A binder at this site must cover a helical surface where greasy leucine and valine side chains lie among charged and polar ones, burying the former without stranding the latter. The target is a DUF2524 family protein from Bacillaceae, and the binder is a nanobody. All structures and binding outcomes here are computed, not measured.

Target sequence: MATRDSMERLITEIKEKIDTAKKELDETNRNGYDVDYDYTNAQTDLEQAEAEIEQMKLSANHQQREQLHRLHLQVSQVLNDMYLDEVDLNEYS

Starting nanobody: QLQLVETGGGLVKPGGSLRLSCVVSGFTVSNYAMAWVRQAPGKELEWVSDIFSKRGLTYYADSVKGRFTISTDNAKNTLYLQMSSLKPEDTAVYYCARINVFDFDGYDYWGQGTQVTVSS

Predicted starting complex, target first:
């Protein structure tokens, strides 16, 4: 059972995972760097966050659901960018 | 240069239908999360619907769910909002916008808007 404060904390935690993944993606793009452990961990965290968002919707009010929908789109956009980045790197094999 | 251009607004009777189009240039619409947002006279912006077509995600505000459908046509690089069972409360300027994934609460590009008026 989620309270208002626990919902805000969970959303904040997911936003931090998004920020970490954005940082890893940006570092890879700027440096042409290989996908490493930190990049893969950030990606895995975002994949798990998608499932967590669906669970959070079960106890969300109307405004929270809209916030969670937006959060889901952001997680998915960053994952899409990370997947495209991996494909580009692998084409040099 | 990025550009979003809405068309398809107009005057329609209650219960009627309209399809809004947003033609996008400067980026591939399917690779980004996109939104329709509306503003009724004297009101704040109200989110209507989101889509990220590459990942198969669509979301709707409760006020439009079951009546509106968001979609894309990737060949034309165009975002659509199919509106049906229109009500006077749907009267607004409708904007398409790109959701800013690097700013959680923002949009980084907007169209000019298209007026939808639902009236007898």

Numbering is sequential along each chain, not by an antibody scheme. Substitutions are always in the binder, and each trial builds on the reference, the best design so far.

## Trial 1

Is F52N/R55E predicted to bind more poorly than the reference?

Result: Yes, far more poorly. In CDR2, F52 lies against target S76, Q77 and N80, while R55 forms a salt bridge with target E50. The variant has no reliable pose, but lost ring packing and repulsion from E50 are plausible causes.

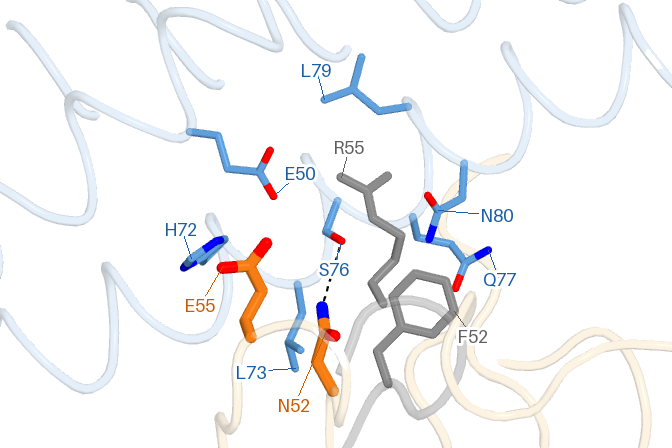
F52N/R55E near target E50, S76, Q77 and N80, with old side chains gray, new ones orange and target residues blue. These views use one predicted model apiece and draw its polar contacts as dashes; the text counts only contacts that most of the models share.

## Trial 2

Would you keep A33T/I99Q or drop it?

Result: Drop it; predicted binding suffers. A33 in CDR1 rests on target L73, and I99 in CDR3 on target R70. Polar replacements may suit this packing less well, though their placement is uncertain.

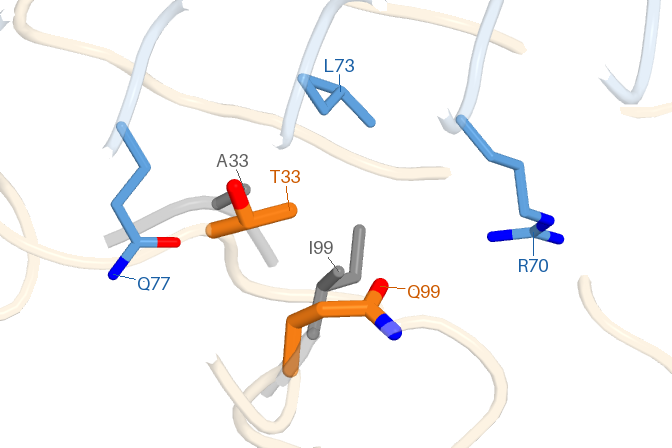
A33T/I99Q with target R70, L73 and Q77.

## Trial 3

Does F52R/L57F make the modelled binder stickier?

Result: No, it is predicted to be much less sticky. The pair puts a charge in place of the F52 ring and enlarges CDR2's L57, which fits against target H72 and L73. No dependable pose emerges to separate the effects.

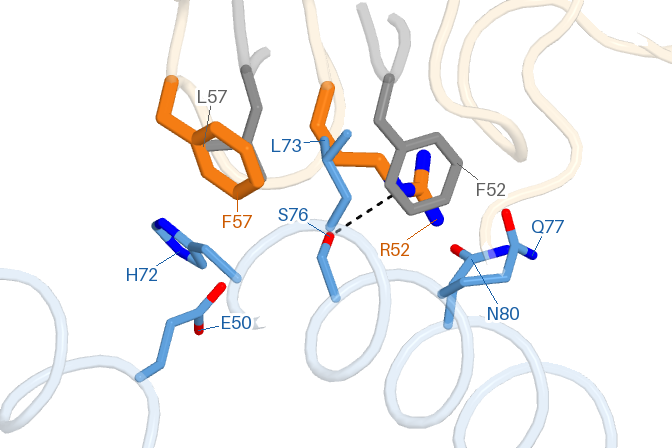
F52R/L57F with target H72, L73, S76 and Q77.

## Trial 4

How does F52N/F104W compare in predicted affinity?

Result: It falls far short of the reference. F104 in CDR3 contacts target K15, I18 and Q74. Tryptophan may crowd that patch while asparagine gives up the F52 packing, but the variant's geometry is unresolved.

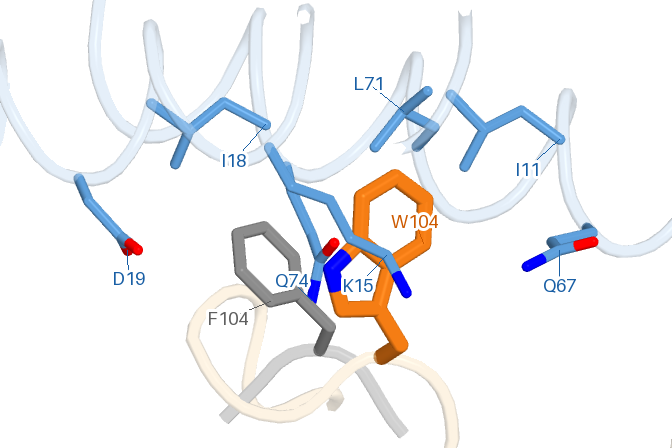
F104W, overlaid on the earlier design's pose, near target K15, I18 and Q74.

## Trial 5

Is predicted binding better after A33Y/F104W?

Result: No, it is worse. A33 sits close enough for its backbone to hydrogen-bond to target Q77, so tyrosine may not fit. Without a trustworthy pose, the tryptophan is equally suspect.

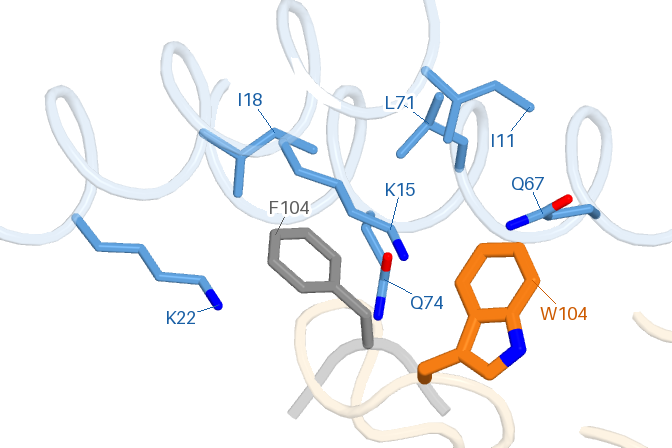
F104W, overlaid on the earlier design's pose, near target I18, K22 and Q74.

## Trial 6

Where does F52W/Y59R belong: predicted stronger, weaker or unchanged?

Result: Much weaker. Y59 in CDR2 covers target H69 and L73 and hydrogen-bonds to H72. Arginine may replace that ring poorly, and tryptophan may be too bulky at 52; neither can be placed confidently.

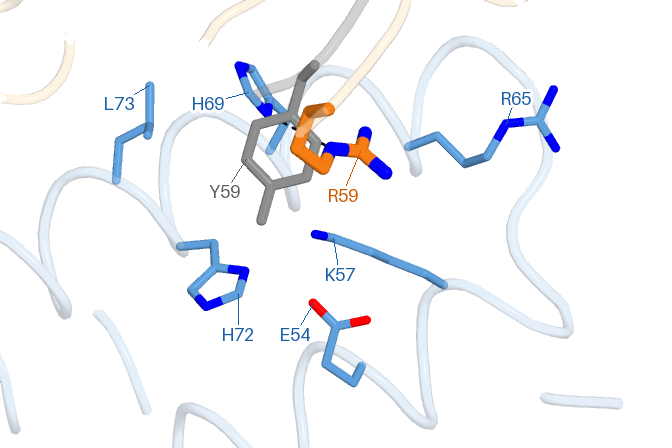
Y59R with target H69, H72 and L73.

## Trial 7

A colleague expects R55Y/V101I to weaken binding. Do the predictions agree?

Result: They do. Tyrosine cannot keep the salt bridge to target E50, and isoleucine adds bulk where CDR3's V101 meets target Q77. The pose is too uncertain to show which matters.

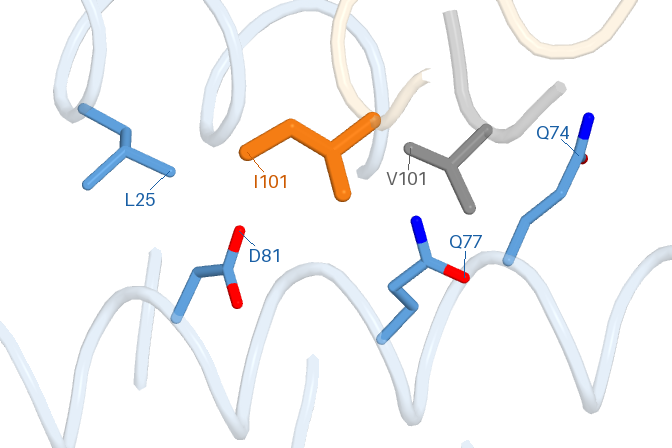
V101I with target Q74, Q77 and D81.

## Trial 8

Is F52Q/I99D worth keeping?

Result: Either way; predicted binding hardly shifts, and the reference stays. Q52 only grazes the target, but D99 gains a salt bridge to target R70. That charge pair may offset the lost ring packing.

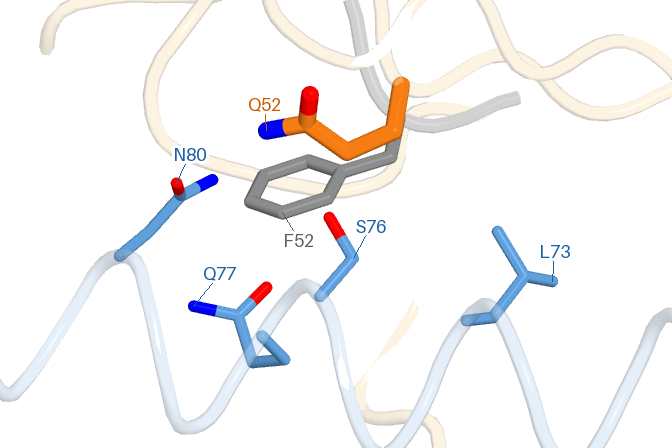
F52Q with target L73, S76, Q77 and N80.

## Trial 9

Is the binder expected to be stickier with D50F/Y59N?

Result: No, less sticky. Phenylalanine removes the charge that pairs CDR2's D50 with target R70, and asparagine removes the Y59 ring from target H69 and L73. Either loss could matter, and no convincing pose is found.

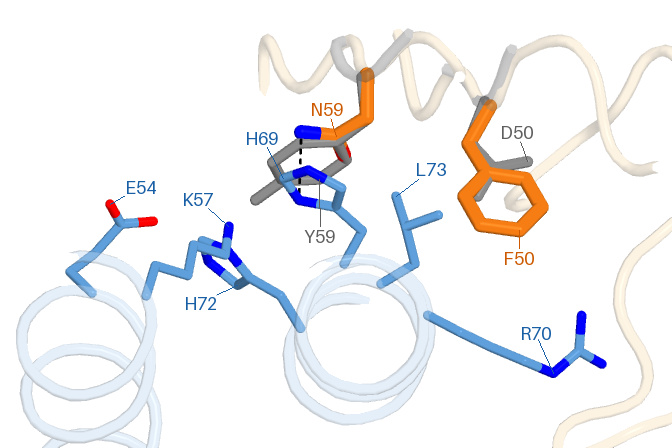
D50F/Y59N with target H69, R70, H72 and L73.

## Trial 10

How does the computed affinity of N31Q/D103S compare?

Result: It falls short of the reference. N31 in CDR1 and D103 in CDR3 hydrogen-bond to target Q77 and Q74, respectively. Both use backbone atoms and the new pose is uncertain, so the contacts do not explain the loss.

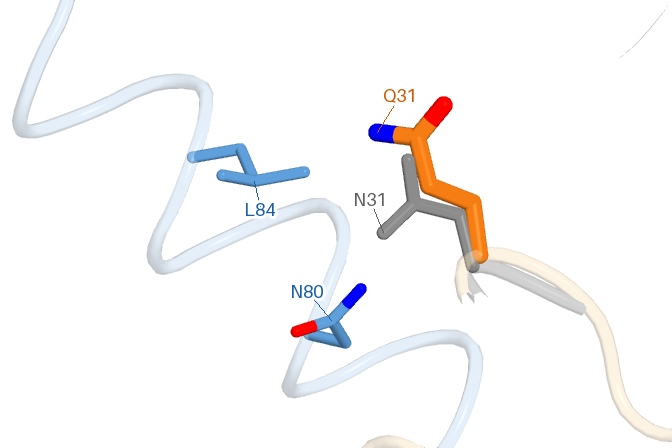
N31Q, overlaid on the earlier design's pose, near target N80 and L84.

## Trial 11

Is modelled binding better after Y32Q/F102Y, or not?

Result: Better, and this becomes the reference. In CDR1, Y32 only brushes target Q77, whereas Q32 hydrogen-bonds to it. In CDR3, F102 leans on target K22; Y102 also reaches target I18 and V78 and hydrogen-bonds to D81. A hydroxyl-tipped ring plausibly suits a greasy patch edged by an acid, although either substitution could supply the gain.

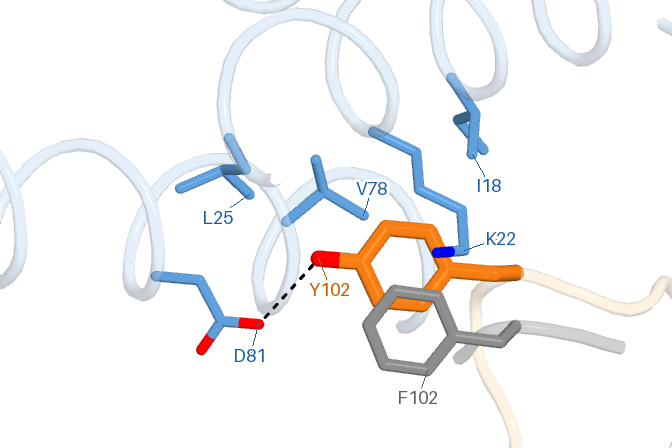
F102Y with target I18, K22, V78 and D81.

## Trial 12

Is F52N/F104T a predicted stronger binder, a weaker one, or neither?

Result: A far weaker one. N52 hydrogen-bonds to target S76 but loses the ring's broad contact from L73 to N80. T104 finds no lasting partner where F104 touches target I11, K15 and L71. One polar bond probably cannot repay so much lost packing.

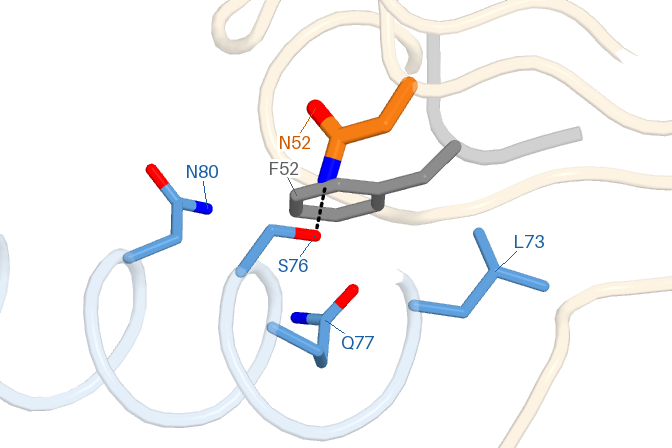
F52N with target L73, S76, Q77 and N80.

## Trial 13

Is it true that R55N/Y107F has poorer predicted binding?

Result: No, it is predicted to bind more strongly and becomes the reference. N55 trades the salt bridge with target E50 for hydrogen bonds to E50 and S76. In CDR3, F107 loses the tyrosine's bond to target R70 and makes no stable contact. Elsewhere, framework W47 meets R70 and binder N31 bonds to target Q77 and N80, while the Q32 hydrogen bond and D50 salt bridge disappear. The gain may come from this wider rearrangement.

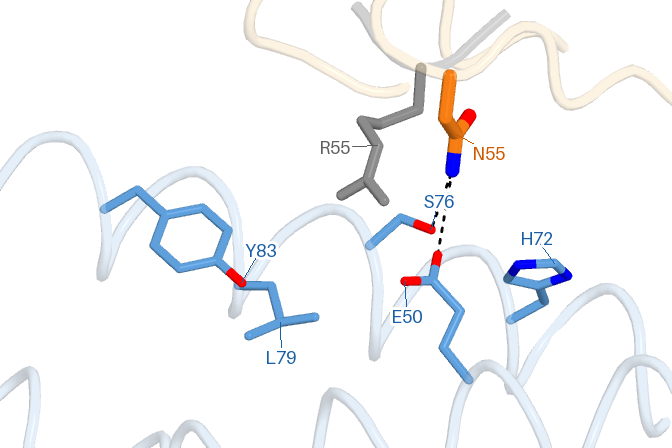
R55N with target E50, H72 and S76.

## Trial 14

Should D50S/I99L be kept or dropped?

Result: Dropped; predicted binding suffers badly. L99 settles against target L73 and Q74, where I99 makes little contact. However, S50 loses the aspartate's hydrogen bond and packing with target H69, and the binder shifts, which may outweigh that gain.

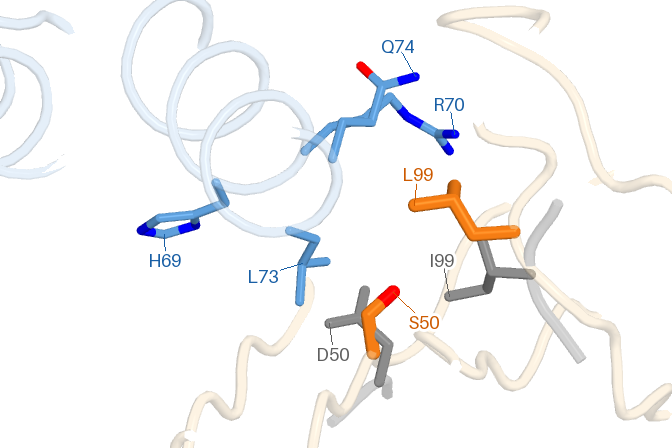
D50S/I99L with target H69, L73 and Q74.

## Trial 15

Does F52N/V101D increase predicted stickiness?

Result: No, it lowers it sharply. V101 nestles against target Q74 and Q77, where burying a charge is probably costly, and the F52 ring is also gone. No reliable pose supports a firmer explanation.

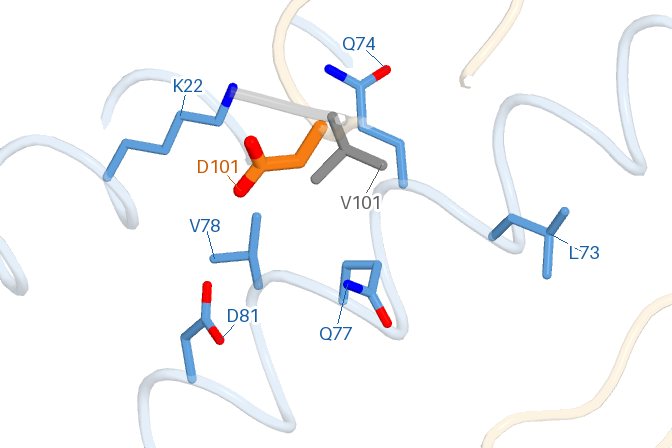
V101D with target K22, Q74 and Q77.

## Trial 16

How does L57F/V101A fare in modelled affinity?

Result: It falls far below the reference. F57 retains target H69 and H72 but loses L73. A101 no longer packs against target Q74, and its backbone bond moves from K22 to Q74. Binder N31 and N55 also lose hydrogen bonds, suggesting that the size changes disturb the wider fit.

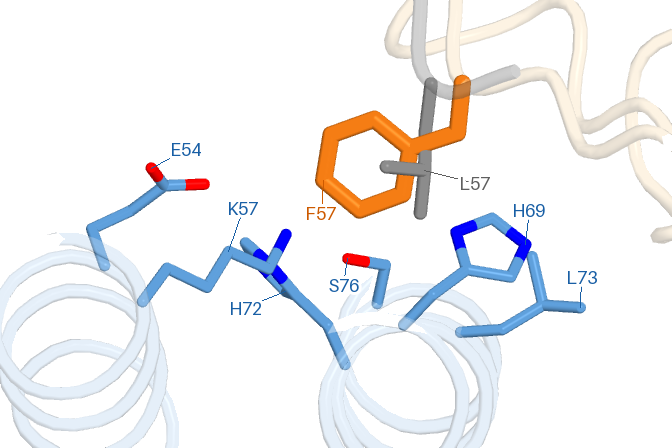
L57F with target H69, H72 and L73.

## Trial 17

Does predicted binding improve with L57Y/Y59H?

Result: No, it is much worse. Y57 keeps the leucine's contacts and adds hydrogen bonds to target K57 and H69. H59 still bonds to target E66 and touches H69, though it stops packing against E66. These modest changes do not explain so large a loss.

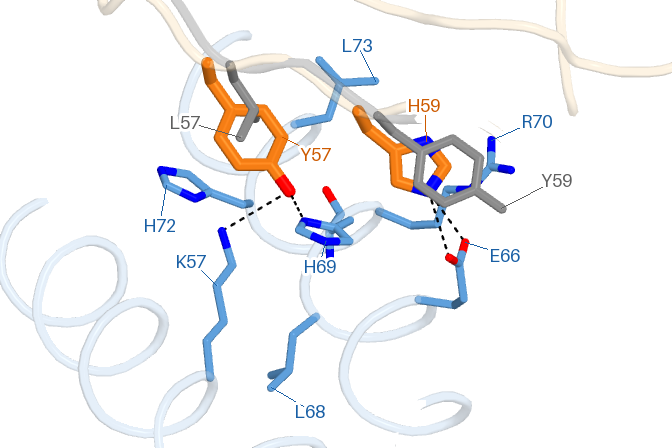
L57Y/Y59H with target K57, E66, H69 and H72.

## Trial 18

Which prediction fits Y102F/D105F: stronger, weaker or no change?

Result: Essentially no change, so the reference stays. F102 loses the hydrogen bond to target D81 but lies against K22, Q74, Q77 and V78. In CDR3, F105 exchanges a salt bridge with target R70 for packing across R70, L73 and Q74. Added burial may balance the lost polar bonds.

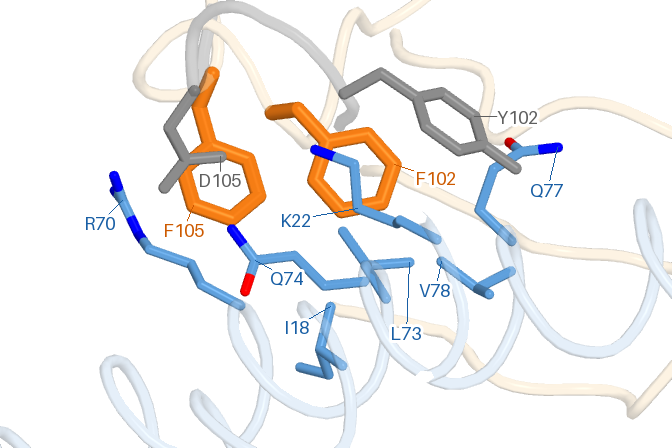
Y102F/D105F with target K22, R70, L73 and Q74.

## Trial 19

A colleague suspects D50P/N55D binds more poorly. Is that the prediction?

Result: Yes, by a wide margin. P50 touches target L73 instead of bonding to H69, and D55 puts a negative charge beside target E50, where N55 makes a hydrogen bond. The pose shifts, perhaps through both repulsion and proline's backbone constraint.

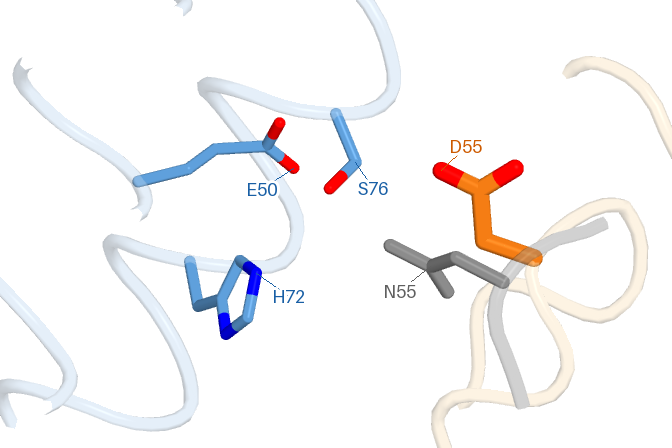
N55D with target E50, H72 and S76.

## The resulting design

The best design, from trial 13, carries Y32Q/R55N/F102Y/Y107F. It is predicted to bind far better than the start, with moderate confidence in its modelled interface.

Final sequence: QLQLVETGGGLVKPGGSLRLSCVVSGFTVSNQAMAWVRQAPGKELEWVSDIFSKNGLTYYADSVKGRFTISTDNAKNTLYLQMSSLKPEDTAVYYCARINVYDFDGFDYWGQGTQVTVSS

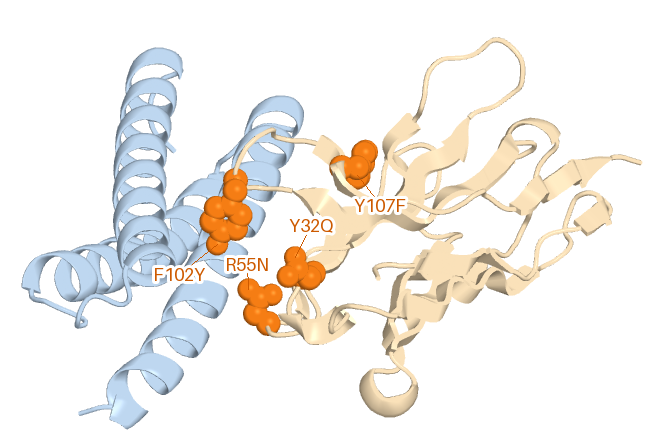
The final complex, with the target pale blue, the binder pale orange and side chains that differ from the start as orange spheres.

## What this target wants

In CDR2, the predictions favor F52 over target S76, Q77 and N80, L57 against H69, H72 and L73, and Y59 beside E66 and H69. Around this packing they favor hydrogen-bonding side chains: D50 toward target H69, a neutral amide at 55 toward target E50 and S76, and CDR1's N31 toward target N80. Binder position 33 is best left small.

In CDR3, they favor valine at 101 against target Q74 and Q77, and a ring at 102 over target K22 and V78, with tyrosine also reaching D81. Binder D105 pairs with target R70, although phenylalanines at both 102 and 105 do comparably well.

The predictions discourage an acid at 55, larger rings at 57, and replacing F52, which is tolerated only as F52Q alongside I99D. Because every substitution is tested in a pair, these single-position preferences remain inferences.